# Mutating a nanobody against a WG repeat-containing protein

The target is a WG repeat-containing protein from Gammaproteobacteria.

Target sequence: MKIAIFTLLLLSSFSIRANETCAYFAKETIQNKFPEWQSYDNCATYKGRILNVLPNHLSKVAFDVSGLAPFWASGHYFYLKEDGNFLSVIPFDNGADTFREGLVRSVINSKIAYFNQELQMVIPPKYDWGWPFYNGRALVCTGCKISEPDDDGHKPVKGGVWGYINKSGKEVVTVKFNQTEVPD

Starting nanobody, numbered sequentially along the chain: QVQLQESGGGLVQAGGSLRLSCAASGRTINLLLRGWFRQAPGKEREFVAAVDLVEDITYYADSVKGRFTISRDNAKNTVFLQMNSLKPEDTAVYYCAGNTAYGNPILAKAYSYWGKGTQVTVSS

Computed backbone of the complex, before any changes:
Amino acid sequence: MKIAIFTLLLLSSFSIRANETCAYFAKETIQNKFPEWQSYDNCATYKGRILNVLPNHLSKVAFDVSGLAPFWASGHYFYLKEDGNFLSVIPFDNGADTFREGLVRSVINSKIAYFNQELQMVIPPKYDWGWPFYNGRALVCTGCKISEPDDDGHKPVKGGVWGYINKSGKEVVTVKFNQTEVPD
Amino acid sequence: QVQLQESGGGLVQAGGSLRLSCAASGRTINLLLRGWFRQAPGKEREFVAAVDLVEDITYYADSVKGRFTISRDNAKNTVFLQMNSLKPEDTAVYYCAGNTAYGNPILAKAYSYWGKGTQVTVSS
Repeated sequence: MKIAIFTLLLLSSFSIRANETCAYFAKETIQNKFPEWQSYDNCATYKGRILNVLPNHLSKVAFDVSGLAPFWASGHYFYLKEDGNFLSVIPFDNGADTFREGLVRSVINSKIAYFNQELQMVIPPKYDWGWPFYNGRALVCTGCKISEPDDDGHKPVKGGVWGYINKSGKEVVTVKFNQTEVPD
Repeated sequence: QVQLQESGGGLVQAGGSLRLSCAASGRTINLLLRGWFRQAPGKEREFVAAVDLVEDITYYADSVKGRFTISRDNAKNTVFLQMNSLKPEDTAVYYCAGNTAYGNPILAKAYSYWGKGTQVTVSS
């Protein structure tokens, strides 16, 4: 009369599938005076349009004098603030979109919007595409589409009607011209 | 530059309903986020509900999901919290909050503008 009791100890580390890889520039230290853009495992979650950065990573992020840092998680680029606030930005030039004349681009409701360094919306989403500001103006379009990548991997913006906006979002050239016919 | 004012708090029996209002005044045109937080005695302030005013996306704490509804009247710059099936544990001071920057809608420190709060008491 023998009873064999198998105690199956399932040690599931419940992988809270919370924490994904992120990337950022770390703060300068005595051991690392020129920190590089690096990836880190077990760093952040991006769910339901909410970015949460683990405190041990957030404390290491190098924020600039405006309190901003570029950040990457879950296939998205962001600007991160010291308080944990963030803005998803478009990728541009192999990174987070850069501020040009104090404005950066985000996609809101499938439209381009422009935000300042306080992450406040300056130009609401209205246009299907908008280029960075140059000489106080940005080239914008309605009814345009991002094309399939060309042989170089670039995605040209084609079609629609084009014009210029100033930094307050007013059309200084009305959005009604074919792309090659926009007046200066 | 933005002022927020709650109203609609009070005493209600368990299972009852209450509707809170939060009127915004000042330079309200650029508010991107509006939220509701609450604080019970001896507890930390906790998230209740929020709305992204640009994308019209709503967020709810798990403890209130299905019972509370956030809504808005843009013409009056007012956000509402409809609270149904109230429980004694919903007893708290309710604060409305607003922010002119995008950010994390569930974090209290993400909000720059706050109302003074309104008491909600749910009796058993």

Structures and binding changes alike come from a computer model's assessment of each variant's interface, not from measurement.

## Round 1: Y102R

Y102R is predicted to be a large loss for binding. In the starting design, which serves as the template, Tyr102 of CDR3 rests against the target's Leu87, Ile108 and Phe115 and forms a backbone hydrogen bond with its Leu119. With arginine, the model cannot place the nanobody reliably. The likely reason is that this greasy patch suits an aromatic ring and offers nothing to compensate a positive charge. The template stays as it is.

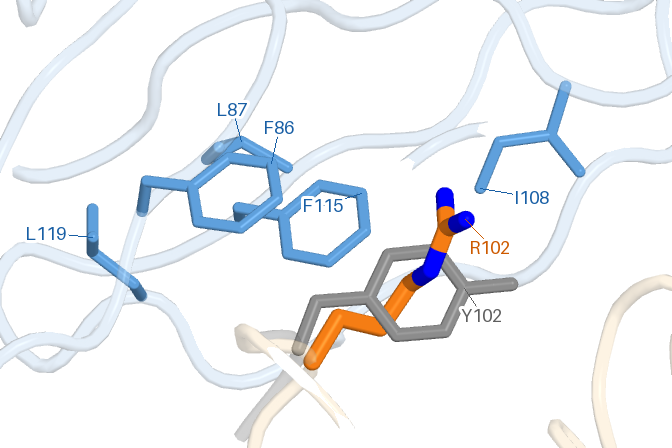
Y102R beside the target's Leu87, Ile108 and Phe115, with the old side chain in gray, the new one in orange and target residues in blue. In every panel, a dashed line is a polar contact in that particular model; the text counts only contacts that most of the models share.

## Round 2: R34M

Applied to this binder, R34M is predicted to be beneficial for binding the target. Neither arginine nor methionine at this CDR1 position makes a lasting contact with the target, so the contacts do not explain the gain. An uncharged side chain may support the nanobody's own loops better, but that is conjecture. Met34 enters the template.

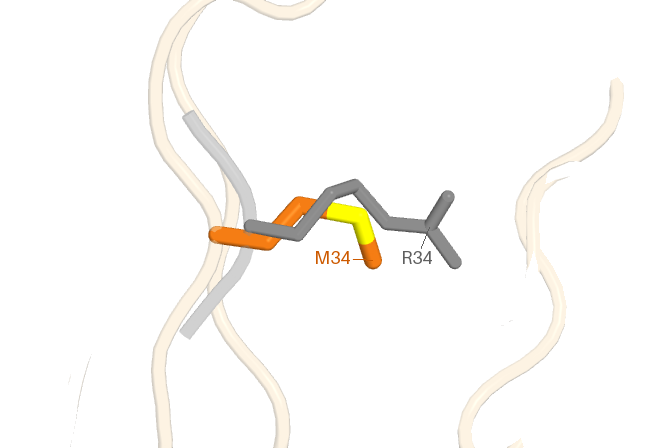
R34M on the nanobody, with no target residue near enough to be drawn.

## Round 3: A101V/I106Y

The binder is changed by A101V/I106Y, and what follows for predicted binding is enhancement. Both CDR3 positions keep their partners: Val101 lies against the target's Leu119, and Tyr106 against its Ile50. Around them, the binder's Thr100, Tyr102 and Asn104 gain packing with the target's Gln120, Phe86 and Ile50, respectively. In CDR2, Glu55 lets go of the target's Asn109, and Ile57 of its Arg49.

Larger side chains may seat CDR3 more snugly on these nonpolar residues, although this round cannot divide the credit between the mutations. Both are carried forward.

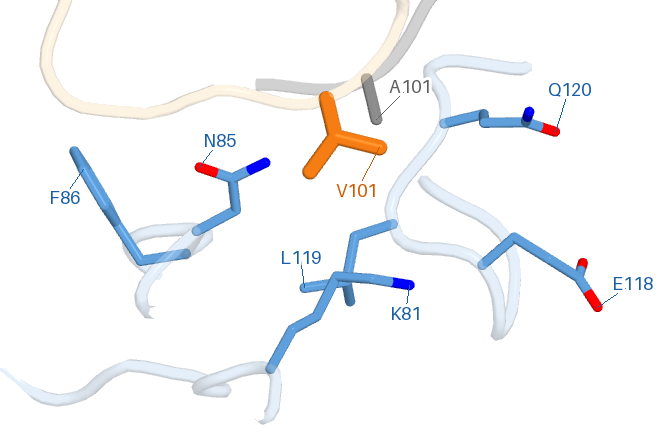
A101V, shown with target residues including Asn85, Phe86 and Leu119.

## Round 4: G103K

Upon G103K, the complex is predicted to form far less readily. The binder's Gly103, in CDR3, only grazes the target's Asn85 and Phe86, and the lysine variant has no dependable bound structure. Glycine needs little room and permits backbone angles that other residues resist, so either property could matter here. The template keeps Gly103.

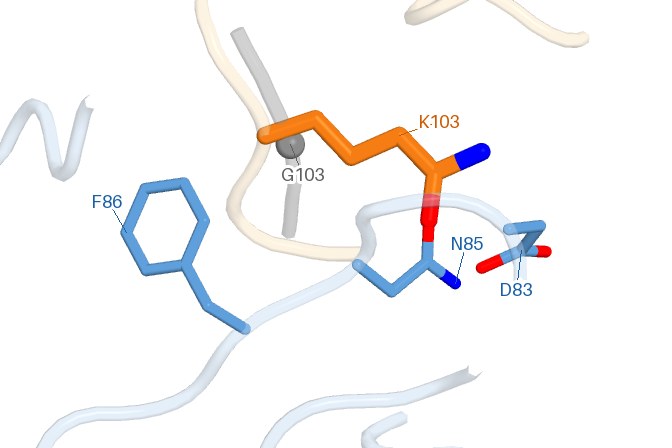
G103K near the target's Asp83, Asn85 and Phe86.

## Round 5: V101A

When introduced into this binder, V101A impairs predicted binding. Alanine still touches the target's Leu119 and also reaches its Asn85, while the binder's Ile57 returns to the target's Arg49. A longer set of contacts is thus no guarantee of a better interface.

Because this reverses just one mutation from round 3, it shows that valine contributes in this template, probably by covering Leu119 more fully than a lone methyl group can. Val101 stays.

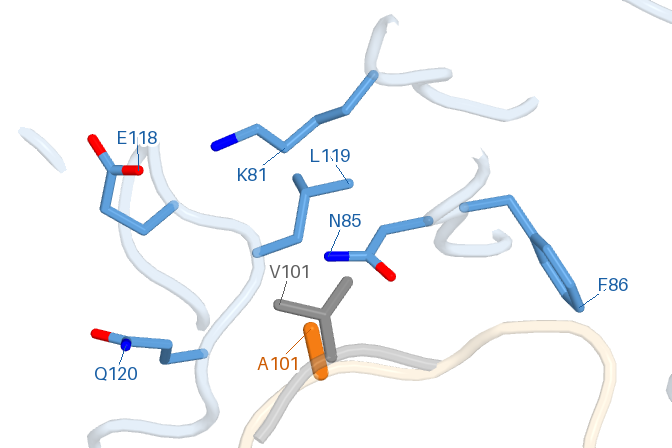
V101A among the target's Asn85, Phe86, Leu119 and Gln120.

## Round 6: V54L/K109R

Checked in silico, V54L/K109R looks like a wash. In CDR2, Leu54 retains valine's packing with the target's Ile108 and Met121 and the backbone hydrogen bond to its Asn109, but loses touch with its Pro125. In CDR3, Arg109 is as marginal a partner for the target's Asp83 as lysine is. Elsewhere, the binder's Ile57 meets the target's Arg49, and its Tyr59 hydrogen-bonds to the backbone of the target's Gly48.

Both mutations preserve side-chain character, which fits the neutral result, though opposing effects could also cancel. The template is unchanged.

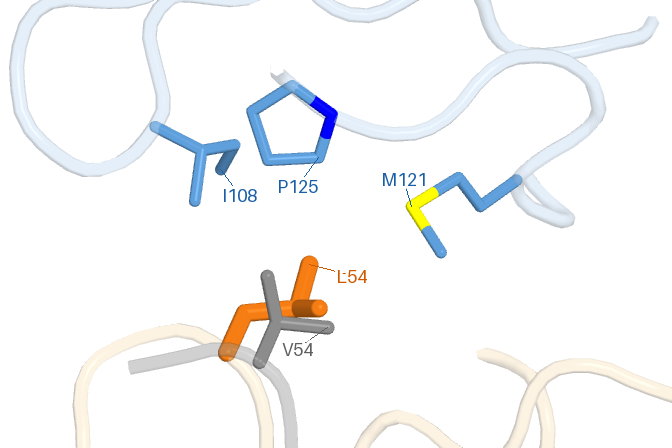
V54L next to the target's Ile108, Met121 and Pro125.

## Round 7: V101K/N104Y

V101K/N104Y is a major loss for predicted binding. In the template's CDR3, Val101 leans on the target's Leu119, while Asn104 touches its Ile50 and hydrogen-bonds to its Asn52. The variant yields no trustworthy complex to compare. Lysine brings charge to a nonpolar contact, and tyrosine puts a bulky ring in place of a compact amide; either or both could be responsible. Neither is kept.

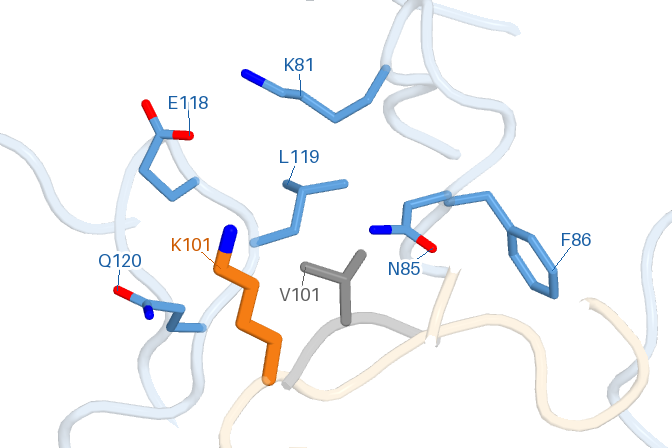
V101K with the target's Leu119 and neighbors including Lys81 and Glu118.

## Round 8: D52E/V54L/P105V

Applied to this binder, D52E/V54L/P105V is expected to benefit binding. In CDR2, the binder's Asp52 has no stable partner, whereas Glu52, longer by a methylene group, lies against the target's Arg49 and forms a salt bridge with it. Leu54 preserves all of valine's contacts, this time including the target's Pro125. In CDR3, Val105 takes over proline's place against the target's Ile50.

The binder's Ile57 and Tyr59 pick up the same contacts as in round 6, and its Tyr102 gains packing with the target's Leu87. Meanwhile, the binder's Asn104 loses its hydrogen bond to the target's Asn52, and Tyr106 leaves the target's Ile50. The new salt bridge is an appealing explanation, but no variant tests it alone. All three mutations join the template.

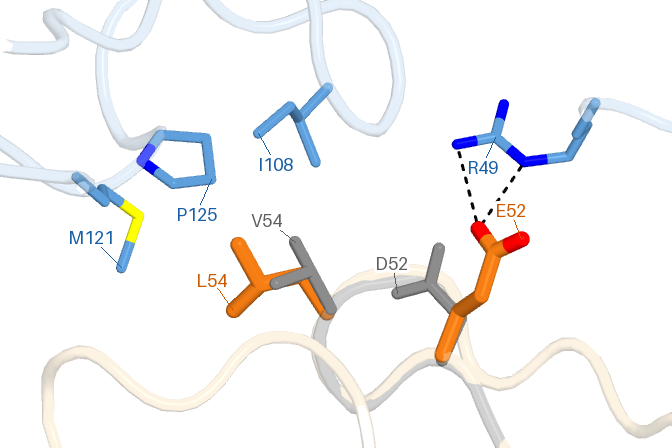
V54L and D52E with the target's Arg49, Ile108, Met121 and Pro125, the old binder laid onto the new pose.

## Round 9: L54Q/E55H

The binder is changed by L54Q/E55H, and the predicted consequence is severe impairment. The template's Leu54 sits on the hydrophobic surface of the target's Ile108, Met121 and Pro125. Its neighbor Glu55 lies along the target's Ile108 and Arg49, pairing with the arginine's charge. After mutation, the model finds no convincing way for the proteins to meet.

Glutamine makes the first contact polar, and histidine removes the negative charge from the second. Both are plausible costs, but their shares are unknown. Leu54 and Glu55 remain.

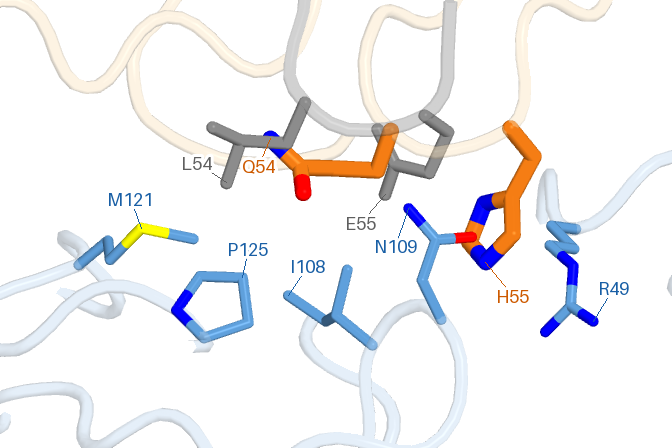
L54Q and E55H facing the target's Arg49, Ile108, Asn109, Met121 and Pro125.

## Round 10: G103L

Upon G103L, the modelled complex forms much less readily. Like glycine, the binder's Leu103 merely brushes the target's Ile50, Asn85 and Phe86, so its bulk adds no real packing. The binder's Val101 gains the target's Asn85, but its Tyr102 slips off the target's Ile108. The hydrogen bonds from the binder's Thr100 to the target's Gln120 and from its Tyr59 to the target's Gly48 also disappear.

Since a charged and a hydrophobic replacement both fare badly, glycine's size or flexibility is probably what lets CDR3 settle into place. Gly103 is retained.

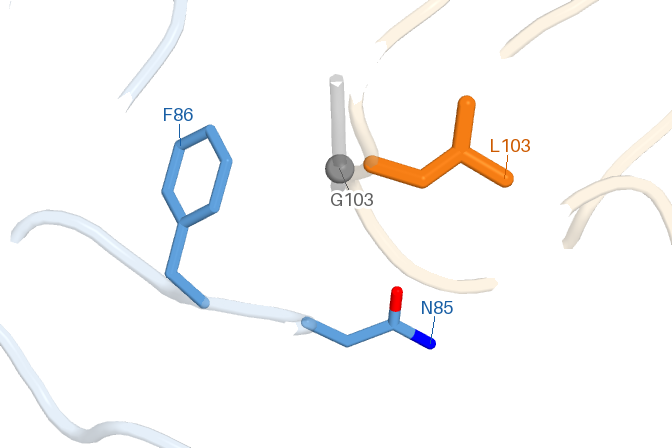
G103L beside the target's Asn85 and Phe86.

## Round 11: Y102K

When introduced into this binder, Y102K is predicted to impair binding sharply. The template's Tyr102 nestles among the target's Phe86, Leu87, Ile108 and Phe115, with a backbone hydrogen bond to Phe86. Lysine keeps the Phe86 contacts but leaves the rest of the patch. It lies instead against the target's Arg49, hydrogen-bonding to its backbone at the price of bringing like charges together.

The binder's Tyr59 and Thr100 again lose their hydrogen bonds, while its Val101 and Asn104 gain contacts with the target's Asn85 and Asn52, respectively. Together with round 1, this suggests that a long cationic side chain cannot stand in for the ring. Tyr102 stays.

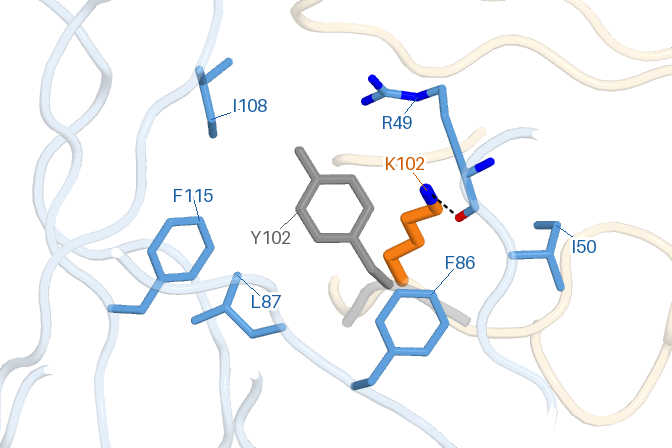
Y102K with the target's Arg49, Phe86, Leu87, Ile108 and Phe115.

## Round 12: V101A

Checked in silico on the current template, V101A looks like a binder downgrade. This time alanine trades the target's Leu119 for its Asn85. The binder's Leu54 also loses the target's Pro125 and its Tyr59 loses the bond to the target's Gly48, although its Asn104 regains the bond to the target's Asn52. The same outcome in two templates supports the inference that valine fills this spot better, and it is kept.

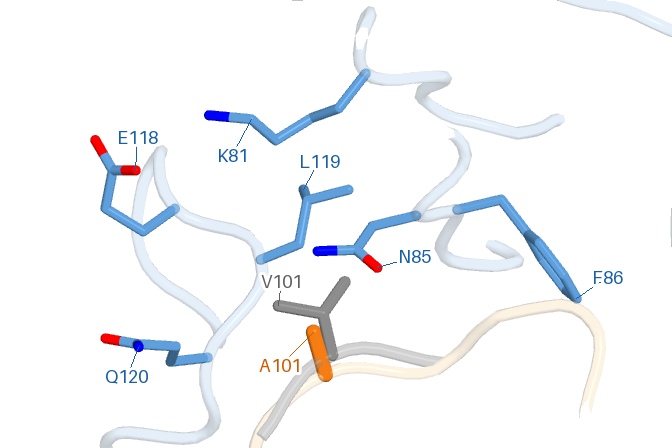
V101A, drawn with the target's Asn85, Leu119 and nearby residues.

## Round 13: L32K/I57L

L32K/I57L is computed to be a heavy loss for binding. In the template, Leu32 of CDR1 contacts the target's Met121, and Ile57 of CDR2 rests on its Arg49. The variant's placement is too uncertain to read new contacts from. Putting a charge beside methionine is the more drastic chemical change, but the altered branching at position 57 cannot be ruled out as a cause. The template takes neither mutation.

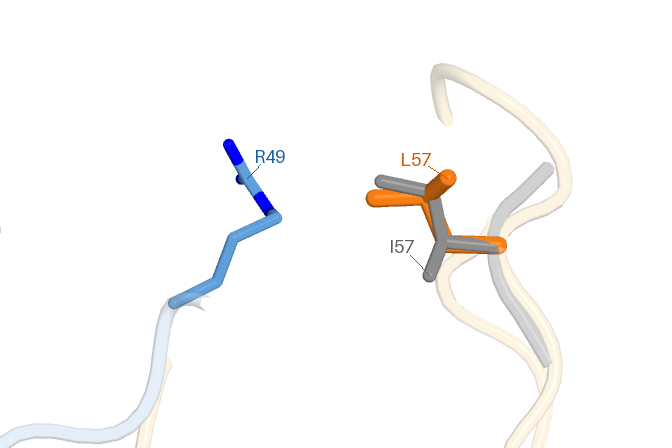
I57L near the target's Arg49, with the variant laid onto the earlier design's pose.

## Round 14: L32F

Applied to this binder, L32F is predicted to be strongly detrimental. The contact between the binder's Leu32 and the target's Met121 gives way to a model with no settled binding arrangement. Phenylalanine is hydrophobic too, so that property alone is evidently not enough. The site may need leucine's size and shape, which neither a rigid ring nor a lysine reproduces. Leu32 remains.

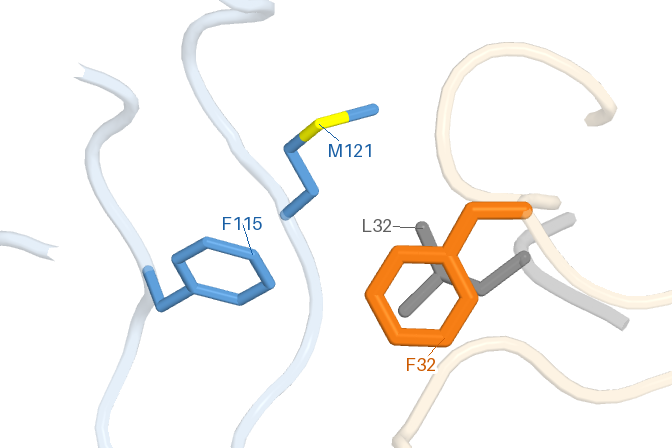
L32F beside the target's Phe115 and Met121.

## Round 15: I29T/L32F/N99D

The binder is changed by I29T/L32F/N99D, and a steep drop in binding is predicted. In the template, Ile29 of CDR1 only skims the target's Met121, Leu32 lies firmly against it, and Asn99 of CDR3 hardly reaches the target's Asn85. Again no reliable complex emerges. L32F is damaging enough alone to account for this, so the round shows only that the other mutations do not rescue it. The template is unchanged.

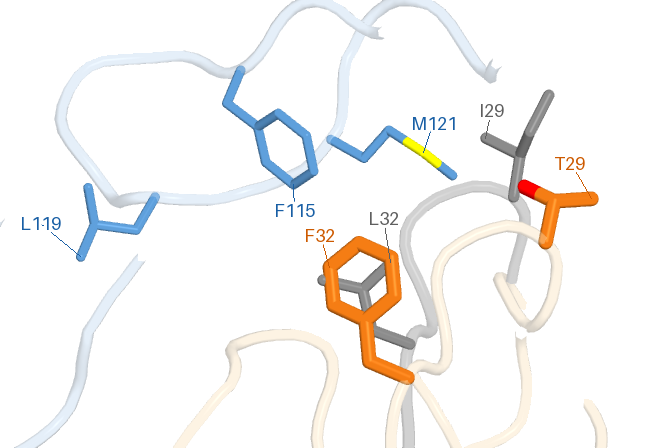
L32F and I29T near the target's Phe115, Leu119 and Met121.

## The final design

The best design is the template from round 8, which carries R34M/D52E/V54L/A101V/P105V/I106Y. It is predicted to bind far better than the starting nanobody, and its interface is modelled with confidence.

Final sequence: QVQLQESGGGLVQAGGSLRLSCAASGRTINLLLMGWFRQAPGKEREFVAAVELLEDITYYADSVKGRFTISRDNAKNTVFLQMNSLKPEDTAVYYCAGNTVYGNVYLAKAYSYWGKGTQVTVSS

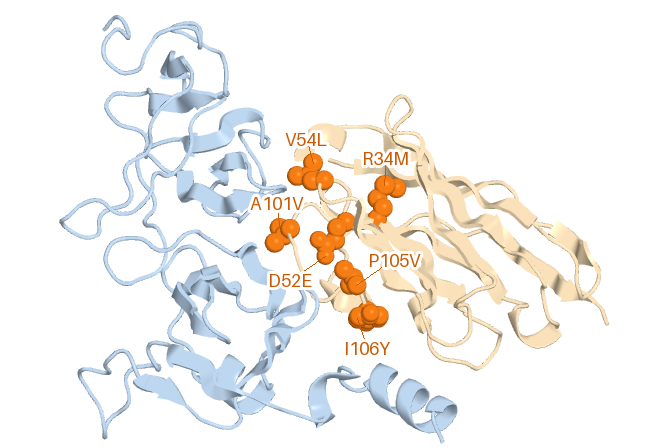
The whole final complex, with the target in pale blue, the binder in pale orange and side chains that differ from the start as orange spheres.

## What this target wants from a binder

The predictions favor well-fitted hydrophobic contacts with acidic residues alongside. In CDR3, they favor aromatic Tyr102 on the target's Phe86, Leu87, Ile108 and Phe115, flanked by Val101 against the target's Leu119 and by glycine at binder position 103. The binder's Thr100 hydrogen-bonds to the target's Gln120, while its Asn104, Val105 and Tyr59 cover the target's Ile50.

In CDR2, the best models place an aliphatic residue at position 54 on the target's Ile108, Met121 and Pro125. The binder's Glu52 and Glu55 pair with the target's Arg49, with Ile57 resting against it, though none of these is tested alone. In CDR1, the predictions favor Leu32 against the target's Met121, and methionine over arginine at position 34 despite the lack of a steady contact.

They disfavor a positive charge at binder position 102, lysine or leucine at 103, alanine at 101 and phenylalanine at 32. Polar or charged replacements for Leu32, Leu54 and Val101 also look risky, but that evidence comes only from combined mutations.